Editing an antibody Fv against an XRE-family transcriptional regulator

The target is an XRE-family transcriptional regulator from Comamonadaceae.

Target sequence: MPRVVANKPQPRDSASGKELERLQQAFGEHLRALRHDRLITIEQLAELAGLHPNYVGSVERGERNLSLFNIWRLAGGLEVSVSQLVETLPARVVKRVRRAG

Starting Fv, numbered sequentially along each chain: VH: QVQLQESGAEVMKPGASVKISCKATGYTFKIYSIEWMKQRPGGGLEYIGEIGYRSGKTYYNEKFKGKATFTADTSSNTAYMQLSSLTSEDSAVYYCARGGVNLDYWGQGTTLTVSS VL: DIELTQSPATLSVTPGDSVSLSCRASQSIDKYLHWYQQKSHEPPRLLIKYASRLASGIPSRFSGSGSGTDFTLSINSVETEDFGMYFCGQSQGLGITFGGGTKLEIK

The two are predicted to dock like this:
């Protein structure tokens, strides 16, 4: 999405930033848990997934919004399905405004 | 909600073996490993090792190889640690905790007393 | 072989004081430093993960900072329930190393 230089985040944009942070942290936590289940290092997972170890580490810490492709590569490296890799992600609660919407 | 329930306190003789259990409730246990820790009088914490609950793979701190053996029973959501050839140095509180998630939930601890 | 050195060993304070606890790693552990609280006769409880991130349910008077080798746990306005042992633990590789602990006690 192109950056809109003149605009500052609105309360709704701030709420979206918190949703993204929550999602990234949930994914990263689960990724680390699955890697620990396999008892492999970040470096070993990175090699298996064809990713840089620094990137894998940053994902585990909840600092990355991954592409579908990178999710698929990580699942392969862990020998789990994509569905298993995302199974702990929180459901998004969407509250629609019914008026004038 | 997440709870790790350990088996009760044990009093054992030197040379015996003991098996400590850690039953998980309140989460999908297959996803998370279990890590085991030892705390002796004086308060220091030592890491014993980890079992991948789903995979059954294990990792042991070198100090505990030959002392500790991890198993799990997925049908009962329970991890086990067996300690063999007990000595007074094994007298401690033993904890299980959820692995891979920075030990976010711990069991209540199992006190082991090995009396000579 | 990563060692964690916590200081001070004991910190005596009055409720309402603000305090800082130190954990130093023998080599860089990036942000892989976590803080645990242990009250008497209780298991440890996760306070801070990845140096600075508050764990779920932990009051905001707790905060953490640092990366690499030098880490700090801060408690703003200590409450009576905060007295106990504090451990740092590192998880950079497989396995965990714990510091020796800092006892926070009432003066």

All structures and binding effects described here come from computation rather than measurement.

Step 1. Could heavy-chain Gly52His give the binder a tighter hold on the target?

Prediction: No, a far looser hold. This CDR-H2 glycine only grazes target Asp37 and Leu39, and with histidine no reliable binding pose emerges. There is probably too little room for a ring.

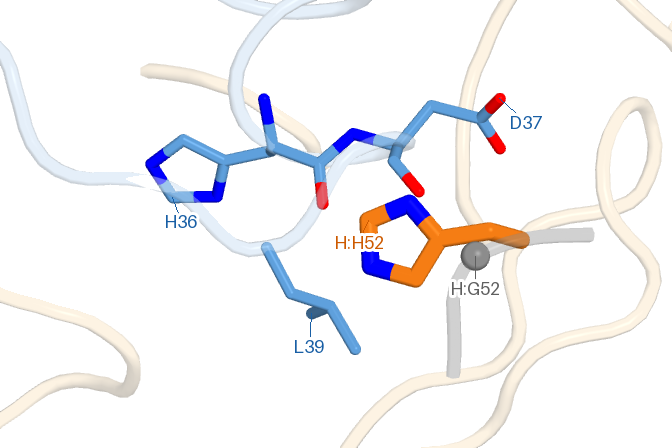
Heavy-chain Gly52His near target His36, Asp37 and Leu39, with the old residue gray, the new orange and the target blue. In every panel, a dashed line is a polar contact in that particular model; some don't hold up in repeat predictions, and the text doesn't count them.

Step 2. Are heavy-chain Lys30Ser and light-chain Tyr32Arg together neutral for binding?

Prediction: No, they are detrimental. In CDR-L1, Tyr32 rests against target Ile42 and hydrogen-bonds to target Arg61, whereas arginine brings a like charge near Arg61. The CDR-H1 edit removes a faint contact with target Asp37. Target Arg32 also loses its hydrogen bonds to light-chain Ser91, gaining the backbone of heavy-chain Gly100 instead. Repulsion is a plausible cause, though neither edit is isolated.

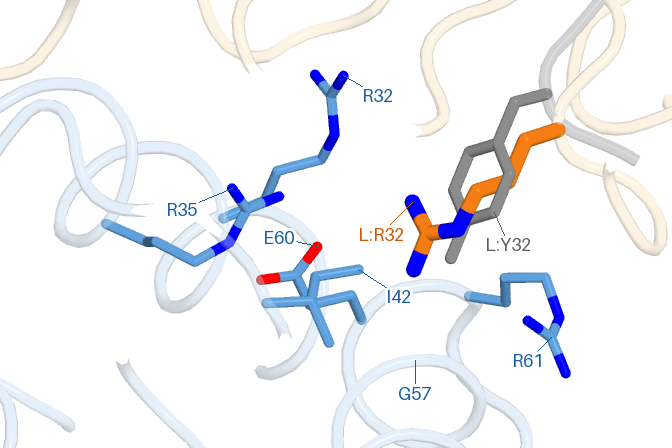
Light-chain Tyr32Arg near target Arg32, Ile42 and Arg61.

Step 3. Does light-chain Ser91Val leave binding better or worse than in the working design, which is still the starting Fv?

Prediction: Much worse. This CDR-L3 serine hydrogen-bonds to target Arg32 through both backbone and side chain, and the variant cannot be placed with confidence. A branched, nonpolar group probably makes a poor neighbor for the charged arginine.

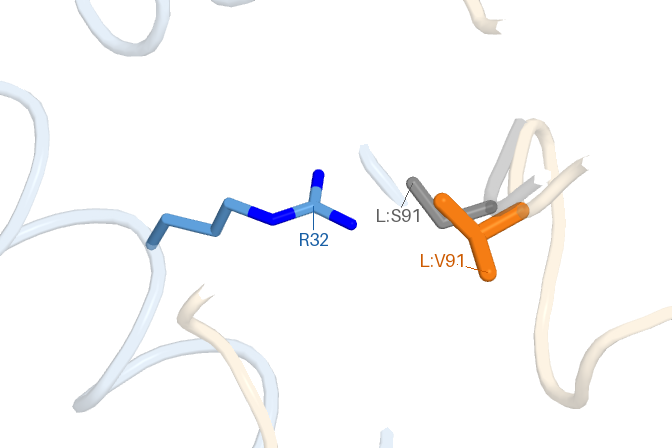
Light-chain Ser91Val beside target Arg32.

Step 4. Could heavy-chain Thr58Leu and Val101Glu tighten the hold?

Prediction: No, they loosen it greatly. Thr58 in CDR-H2 merely brushes target Leu39, while Val101 in CDR-H3 lies against target Glu29. Adjacent glutamates may repel, but with paired edits and no dependable pose, that remains an inference.

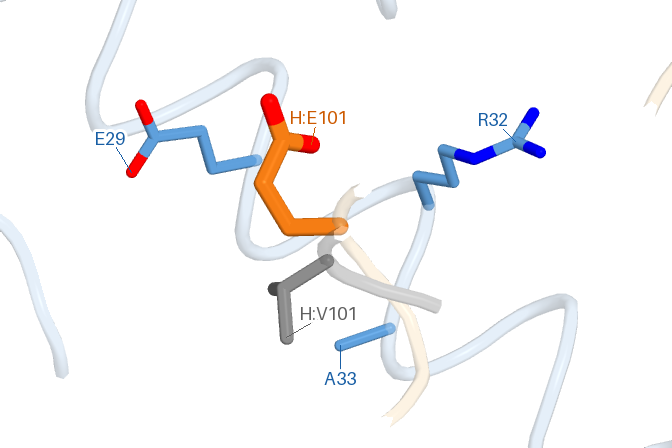
Heavy-chain Val101Glu near target Glu29, Arg32 and Ala33.

Step 5. Is light-chain Ile29Val with light-chain Lys31Leu a neutral change?

Prediction: Yes, neutral. In CDR-L1, neither residue at position 29 makes a lasting target contact. Lys31 forms a salt bridge with target Glu63 but sits near the positive target Arg61. Leucine gives up both attraction and repulsion and leans on Arg61, so the effects may cancel. The edits are not kept.

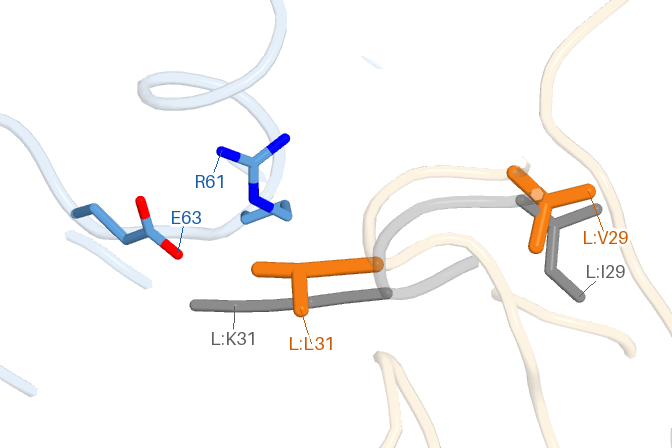
Light-chain Lys31Leu and Ile29Val with target Arg61 and Glu63.

Step 6. Is binding better or worse with heavy-chain Gly52Arg?

Prediction: Far worse. As with histidine, no convincing pose remains. Two different large side chains now suggest that this position must stay small to approach target Asp37 and Leu39.

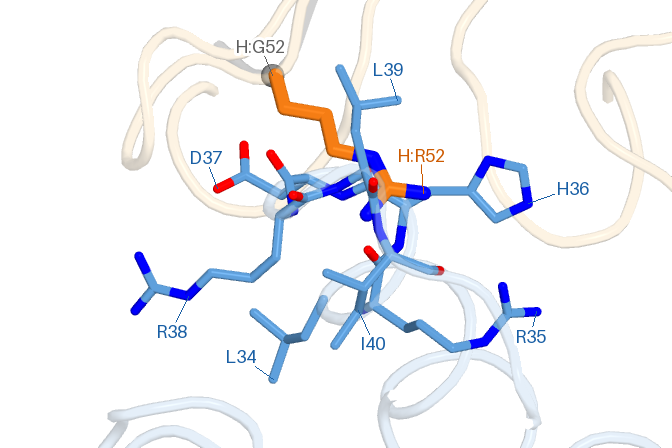
Heavy-chain Gly52Arg overlaid on the earlier design's pose, near target Asp37, Arg38 and Leu39.

Step 7. Could heavy-chain Tyr32Phe with light-chain Tyr50Ala give a tighter hold?

Prediction: No, a much looser one. Heavy-chain Tyr32 in CDR-H1 touches target Ala33, and light-chain Tyr50 in CDR-L2 lies against target Arg61. The first loses its hydroxyl, the second its whole ring, and the pose becomes uncertain. Aromatic rings pair well with arginine, but either loss could matter.

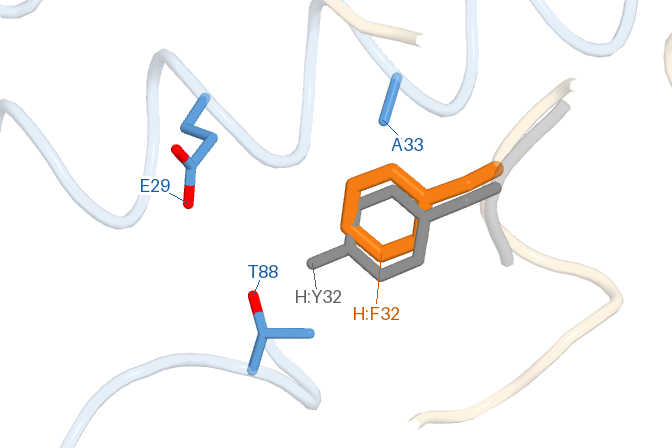
Heavy-chain Tyr32Phe overlaid on the earlier design's pose, near target Glu29, Ala33 and Thr88.

Step 8. Is heavy-chain Tyr53Ile neutral as far as binding goes?

Prediction: No, it is beneficial, and it enters the working design. Both residues at this CDR-H2 position hydrogen-bond to target Asp37 through the backbone, a contact that needs no particular side chain. Elsewhere, heavy-chain Ile31 loses touch with target His30. These contacts do not explain the gain.

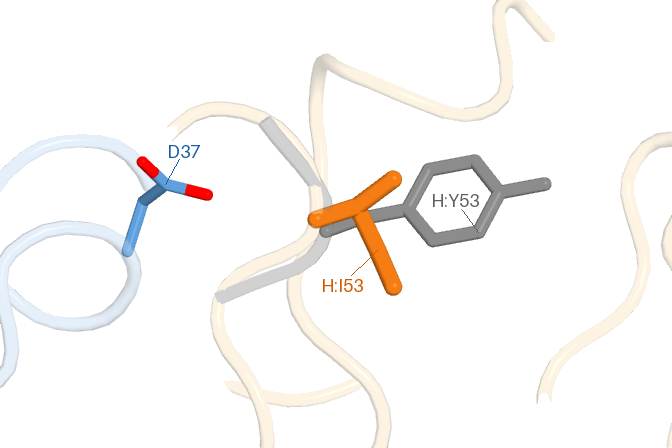
Heavy-chain Tyr53Ile beside target Asp37.

Step 9. Do heavy-chain Ser55Thr and light-chain Ser91Asp leave binding better or worse?

Prediction: Far better, and both join the working design. Thr55 in CDR-H2 keeps serine's contacts with target Asp37 and adds a hydrogen bond to its side chain. Light-chain Asp91 retains the backbone bond to target Arg32 and turns the side-chain hydrogen bond into a salt bridge. The heavy-chain Gly100 backbone also engages that arginine, while heavy-chain Lys57 comes near the like-charged target Arg38. Both edits plausibly strengthen existing polar contacts, but their shares cannot be separated.

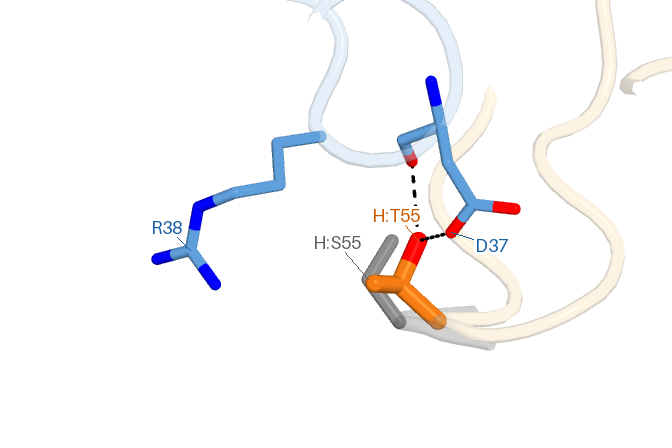
Heavy-chain Ser55Thr near target Asp37 and Arg38.

Step 10. Could heavy-chain Glu50Asp and Arg54Tyr strengthen the hold?

Prediction: No, it becomes far looser. In CDR-H2, Glu50 hydrogen-bonds to target His36 and nestles against it and target Leu39. Arg54 bonds to target Asp37 through its backbone and forms a salt bridge with target Glu87. The variant has no reliable pose. The shorter aspartate may fail to reach, and tyrosine lacks the charge for a salt bridge.

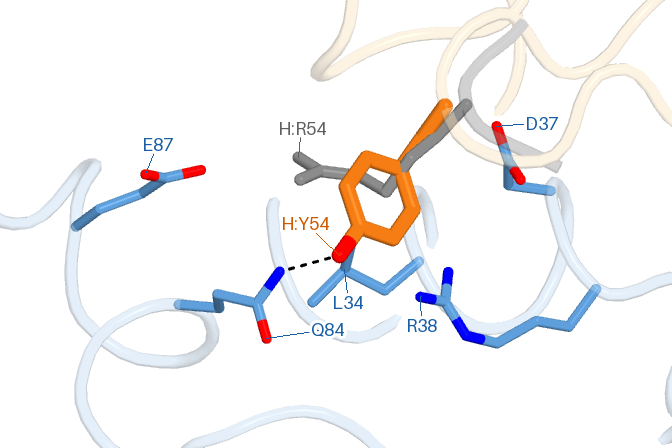
Heavy-chain Arg54Tyr near target Asp37, Arg38 and Glu87.

Step 11. Is light-chain Lys31Ala a neutral change?

Prediction: Yes, neutral, and it is not kept. Alanine makes no lasting target contact. Heavy-chain Tyr32 also loses a hydrogen bond to target Glu29, and light-chain Tyr32 its contact with target Ile42. As with leucine, losing the bridge to target Glu63 may be offset by relief of repulsion from target Arg61.

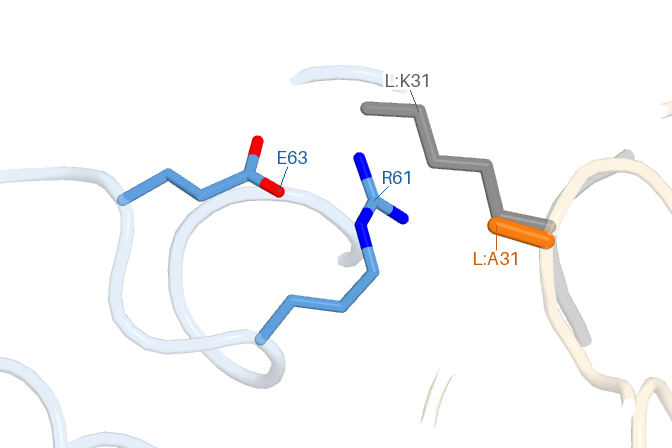
Light-chain Lys31Ala with target Arg61 and Glu63.

Step 12. Does heavy-chain Arg54Tyr alone leave binding better or worse?

Prediction: Neither; binding looks about equal, and Arg54 stays. Tyrosine loses the bridge to target Glu87 but keeps the backbone bond to target Asp37, while heavy-chain Lys57 trades its charge conflict with target Arg38 for contact with target Leu39. The bridge seems dispensable, which implicates heavy-chain Glu50Asp in step 10, alone or through the combination.

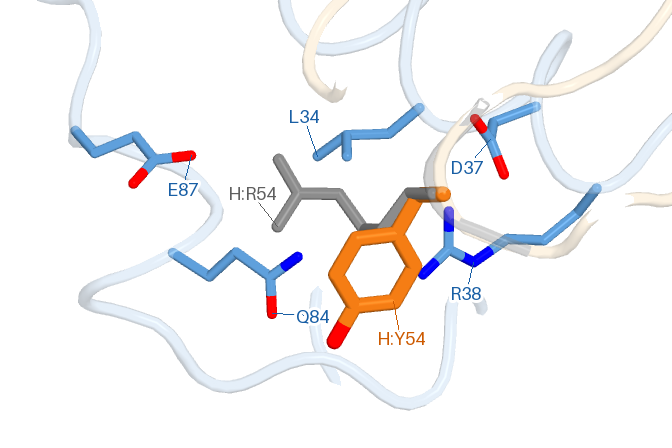
Heavy-chain Arg54Tyr with target Leu34, Asp37, Gln84 and Glu87.

Step 13. Could light-chain Tyr50Glu and Arg53Gln give a tighter hold?

Prediction: No, a far looser hold. In CDR-L2, Arg53 rests on target Gln25 and hydrogen-bonds to the backbone of target Arg61, whereas glutamine only skims Arg61. The new glutamate still touches that arginine but forms no salt bridge. Light-chain Lys31 also loses its salt bridge, and light-chain Asp91 its backbone bond. Opposite charge apparently cannot make up for what the two edits remove.

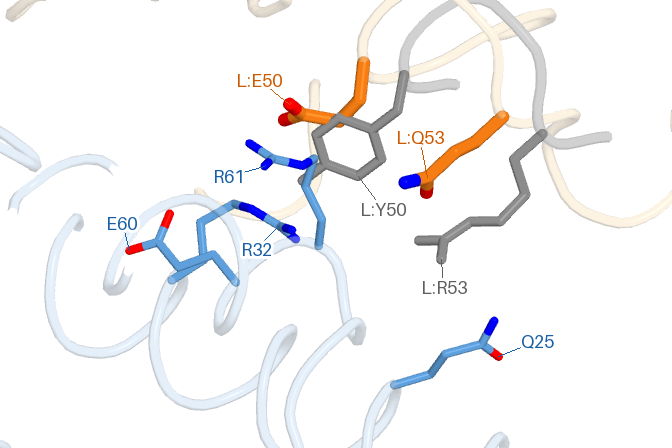
Light-chain Tyr50Glu and Arg53Gln near target Gln25, Arg32, Glu60 and Arg61.

Step 14. Are heavy-chain Val101Trp and light-chain Arg53Glu neutral together?

Prediction: No, they are strongly detrimental. Tryptophan keeps the contact with target Glu29 and reaches target Arg32, which loses its bond to the light-chain Asp91 backbone. Light-chain Glu53 hydrogen-bonds to target Gln25 but not to the backbone of target Arg61. Losing light-chain Arg53 again accompanies a large drop, although tryptophan's bulk could also be responsible.

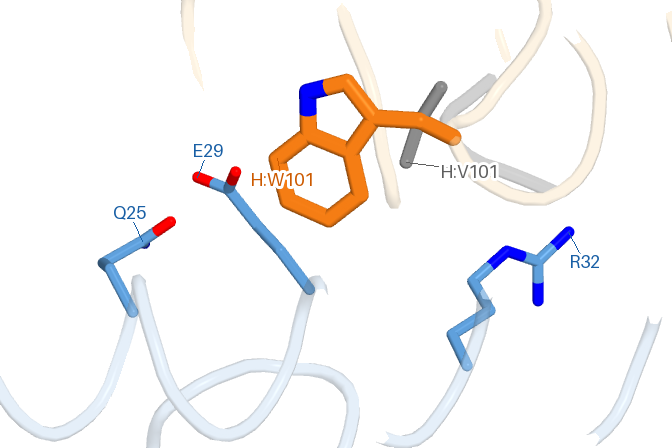
Heavy-chain Val101Trp near target Gln25, Glu29 and Arg32.

Step 15. Is binding better or worse with heavy-chain Thr55Ser and Gly100Ser?

Prediction: Much worse. Ser55 keeps the hydrogen bonds to target Asp37 but loses threonine's packing. In CDR-H3, Ser100 keeps the backbone bond to target Arg32 and presses on target Ala33 and His36, while heavy-chain Glu50 stops packing against that histidine. Either the missing methyl group or crowding at position 100 could contribute.

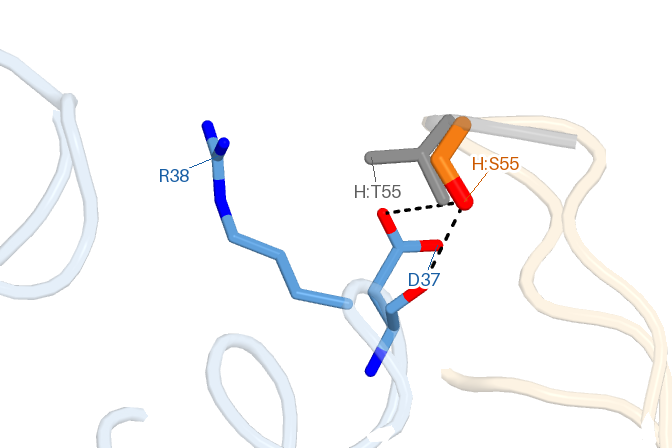
Heavy-chain Thr55Ser near target Asp37 and Arg38.

Step 16. Could heavy-chain Tyr32Gly and Gly100Pro tighten the hold?

Prediction: No, it is far looser. Tyr32 hydrogen-bonds to target Glu29 and covers both it and target Ala33, whereas glycine scarcely reaches the target. Proline adds packing against target Arg32 and Ala33, yet heavy-chain Glu50 again loses its packing with target His36, and heavy-chain Thr55 loses a hydrogen bond. A side chain at position 100 may disturb the fit, though the missing ring is also a suspect.

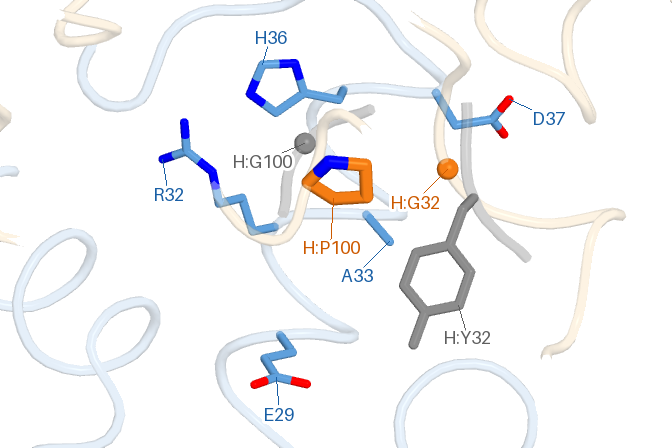
Heavy-chain Gly100Pro and Tyr32Gly near target Glu29, Arg32, Ala33 and His36.

Step 17. Is heavy-chain Asn102Pro neutral for binding?

Prediction: Yes, neutral, and it is not kept. Either residue at this CDR-H3 position only brushes target Arg32. That arginine loses its bond to the light-chain Asp91 backbone but gains one to light-chain Tyr50, perhaps an even exchange.

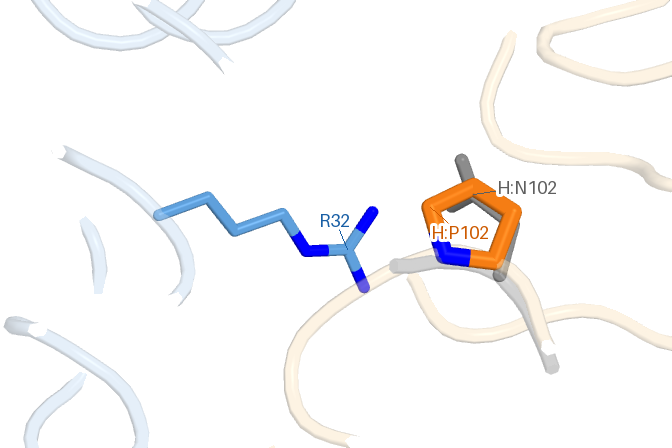
Heavy-chain Asn102Pro beside target Arg32.

The best design overall carries heavy-chain Tyr53Ile and Ser55Thr with light-chain Ser91Asp. It is predicted to bind far better than the starting Fv, with a confidently modelled interface.

Final sequence: VH: QVQLQESGAEVMKPGASVKISCKATGYTFKIYSIEWMKQRPGGGLEYIGEIGIRTGKTYYNEKFKGKATFTADTSSNTAYMQLSSLTSEDSAVYYCARGGVNLDYWGQGTTLTVSS VL: DIELTQSPATLSVTPGDSVSLSCRASQSIDKYLHWYQQKSHEPPRLLIKYASRLASGIPSRFSGSGSGTDFTLSINSVETEDFGMYFCGQDQGLGITFGGGTKLEIK

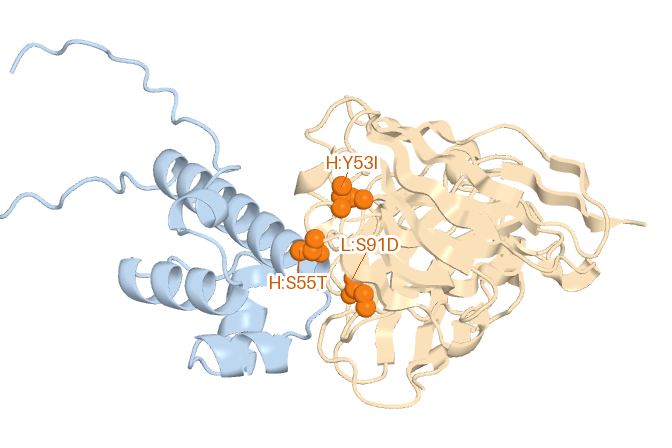
The final complex, with the target pale blue, the binder pale orange and side chains that differ from the start as orange spheres.

The predictions favor polar anchors on target Arg32 and Asp37. Arg32 is best served by aspartate at light-chain 91, and Asp37 by the backbone of heavy-chain 53 to 55, with isoleucine at 53 and threonine at 55. Around them, the favored design keeps heavy-chain Glu50 on target His36, heavy-chain Tyr32 and Val101 on target Glu29, and light-chain Tyr32, Tyr50 and Arg53 around target Arg61, although the evidence for these comes from paired edits. Light-chain 31 and heavy-chain 54 and 102 tolerate the replacements tried.

The predictions argue against bulk at heavy-chain 52 and nonpolar valine at light-chain 91. More tentatively, they disfavor replacing glycine at heavy-chain 100, shortening heavy-chain Glu50, and introducing like charges at light-chain 32 or heavy-chain 101.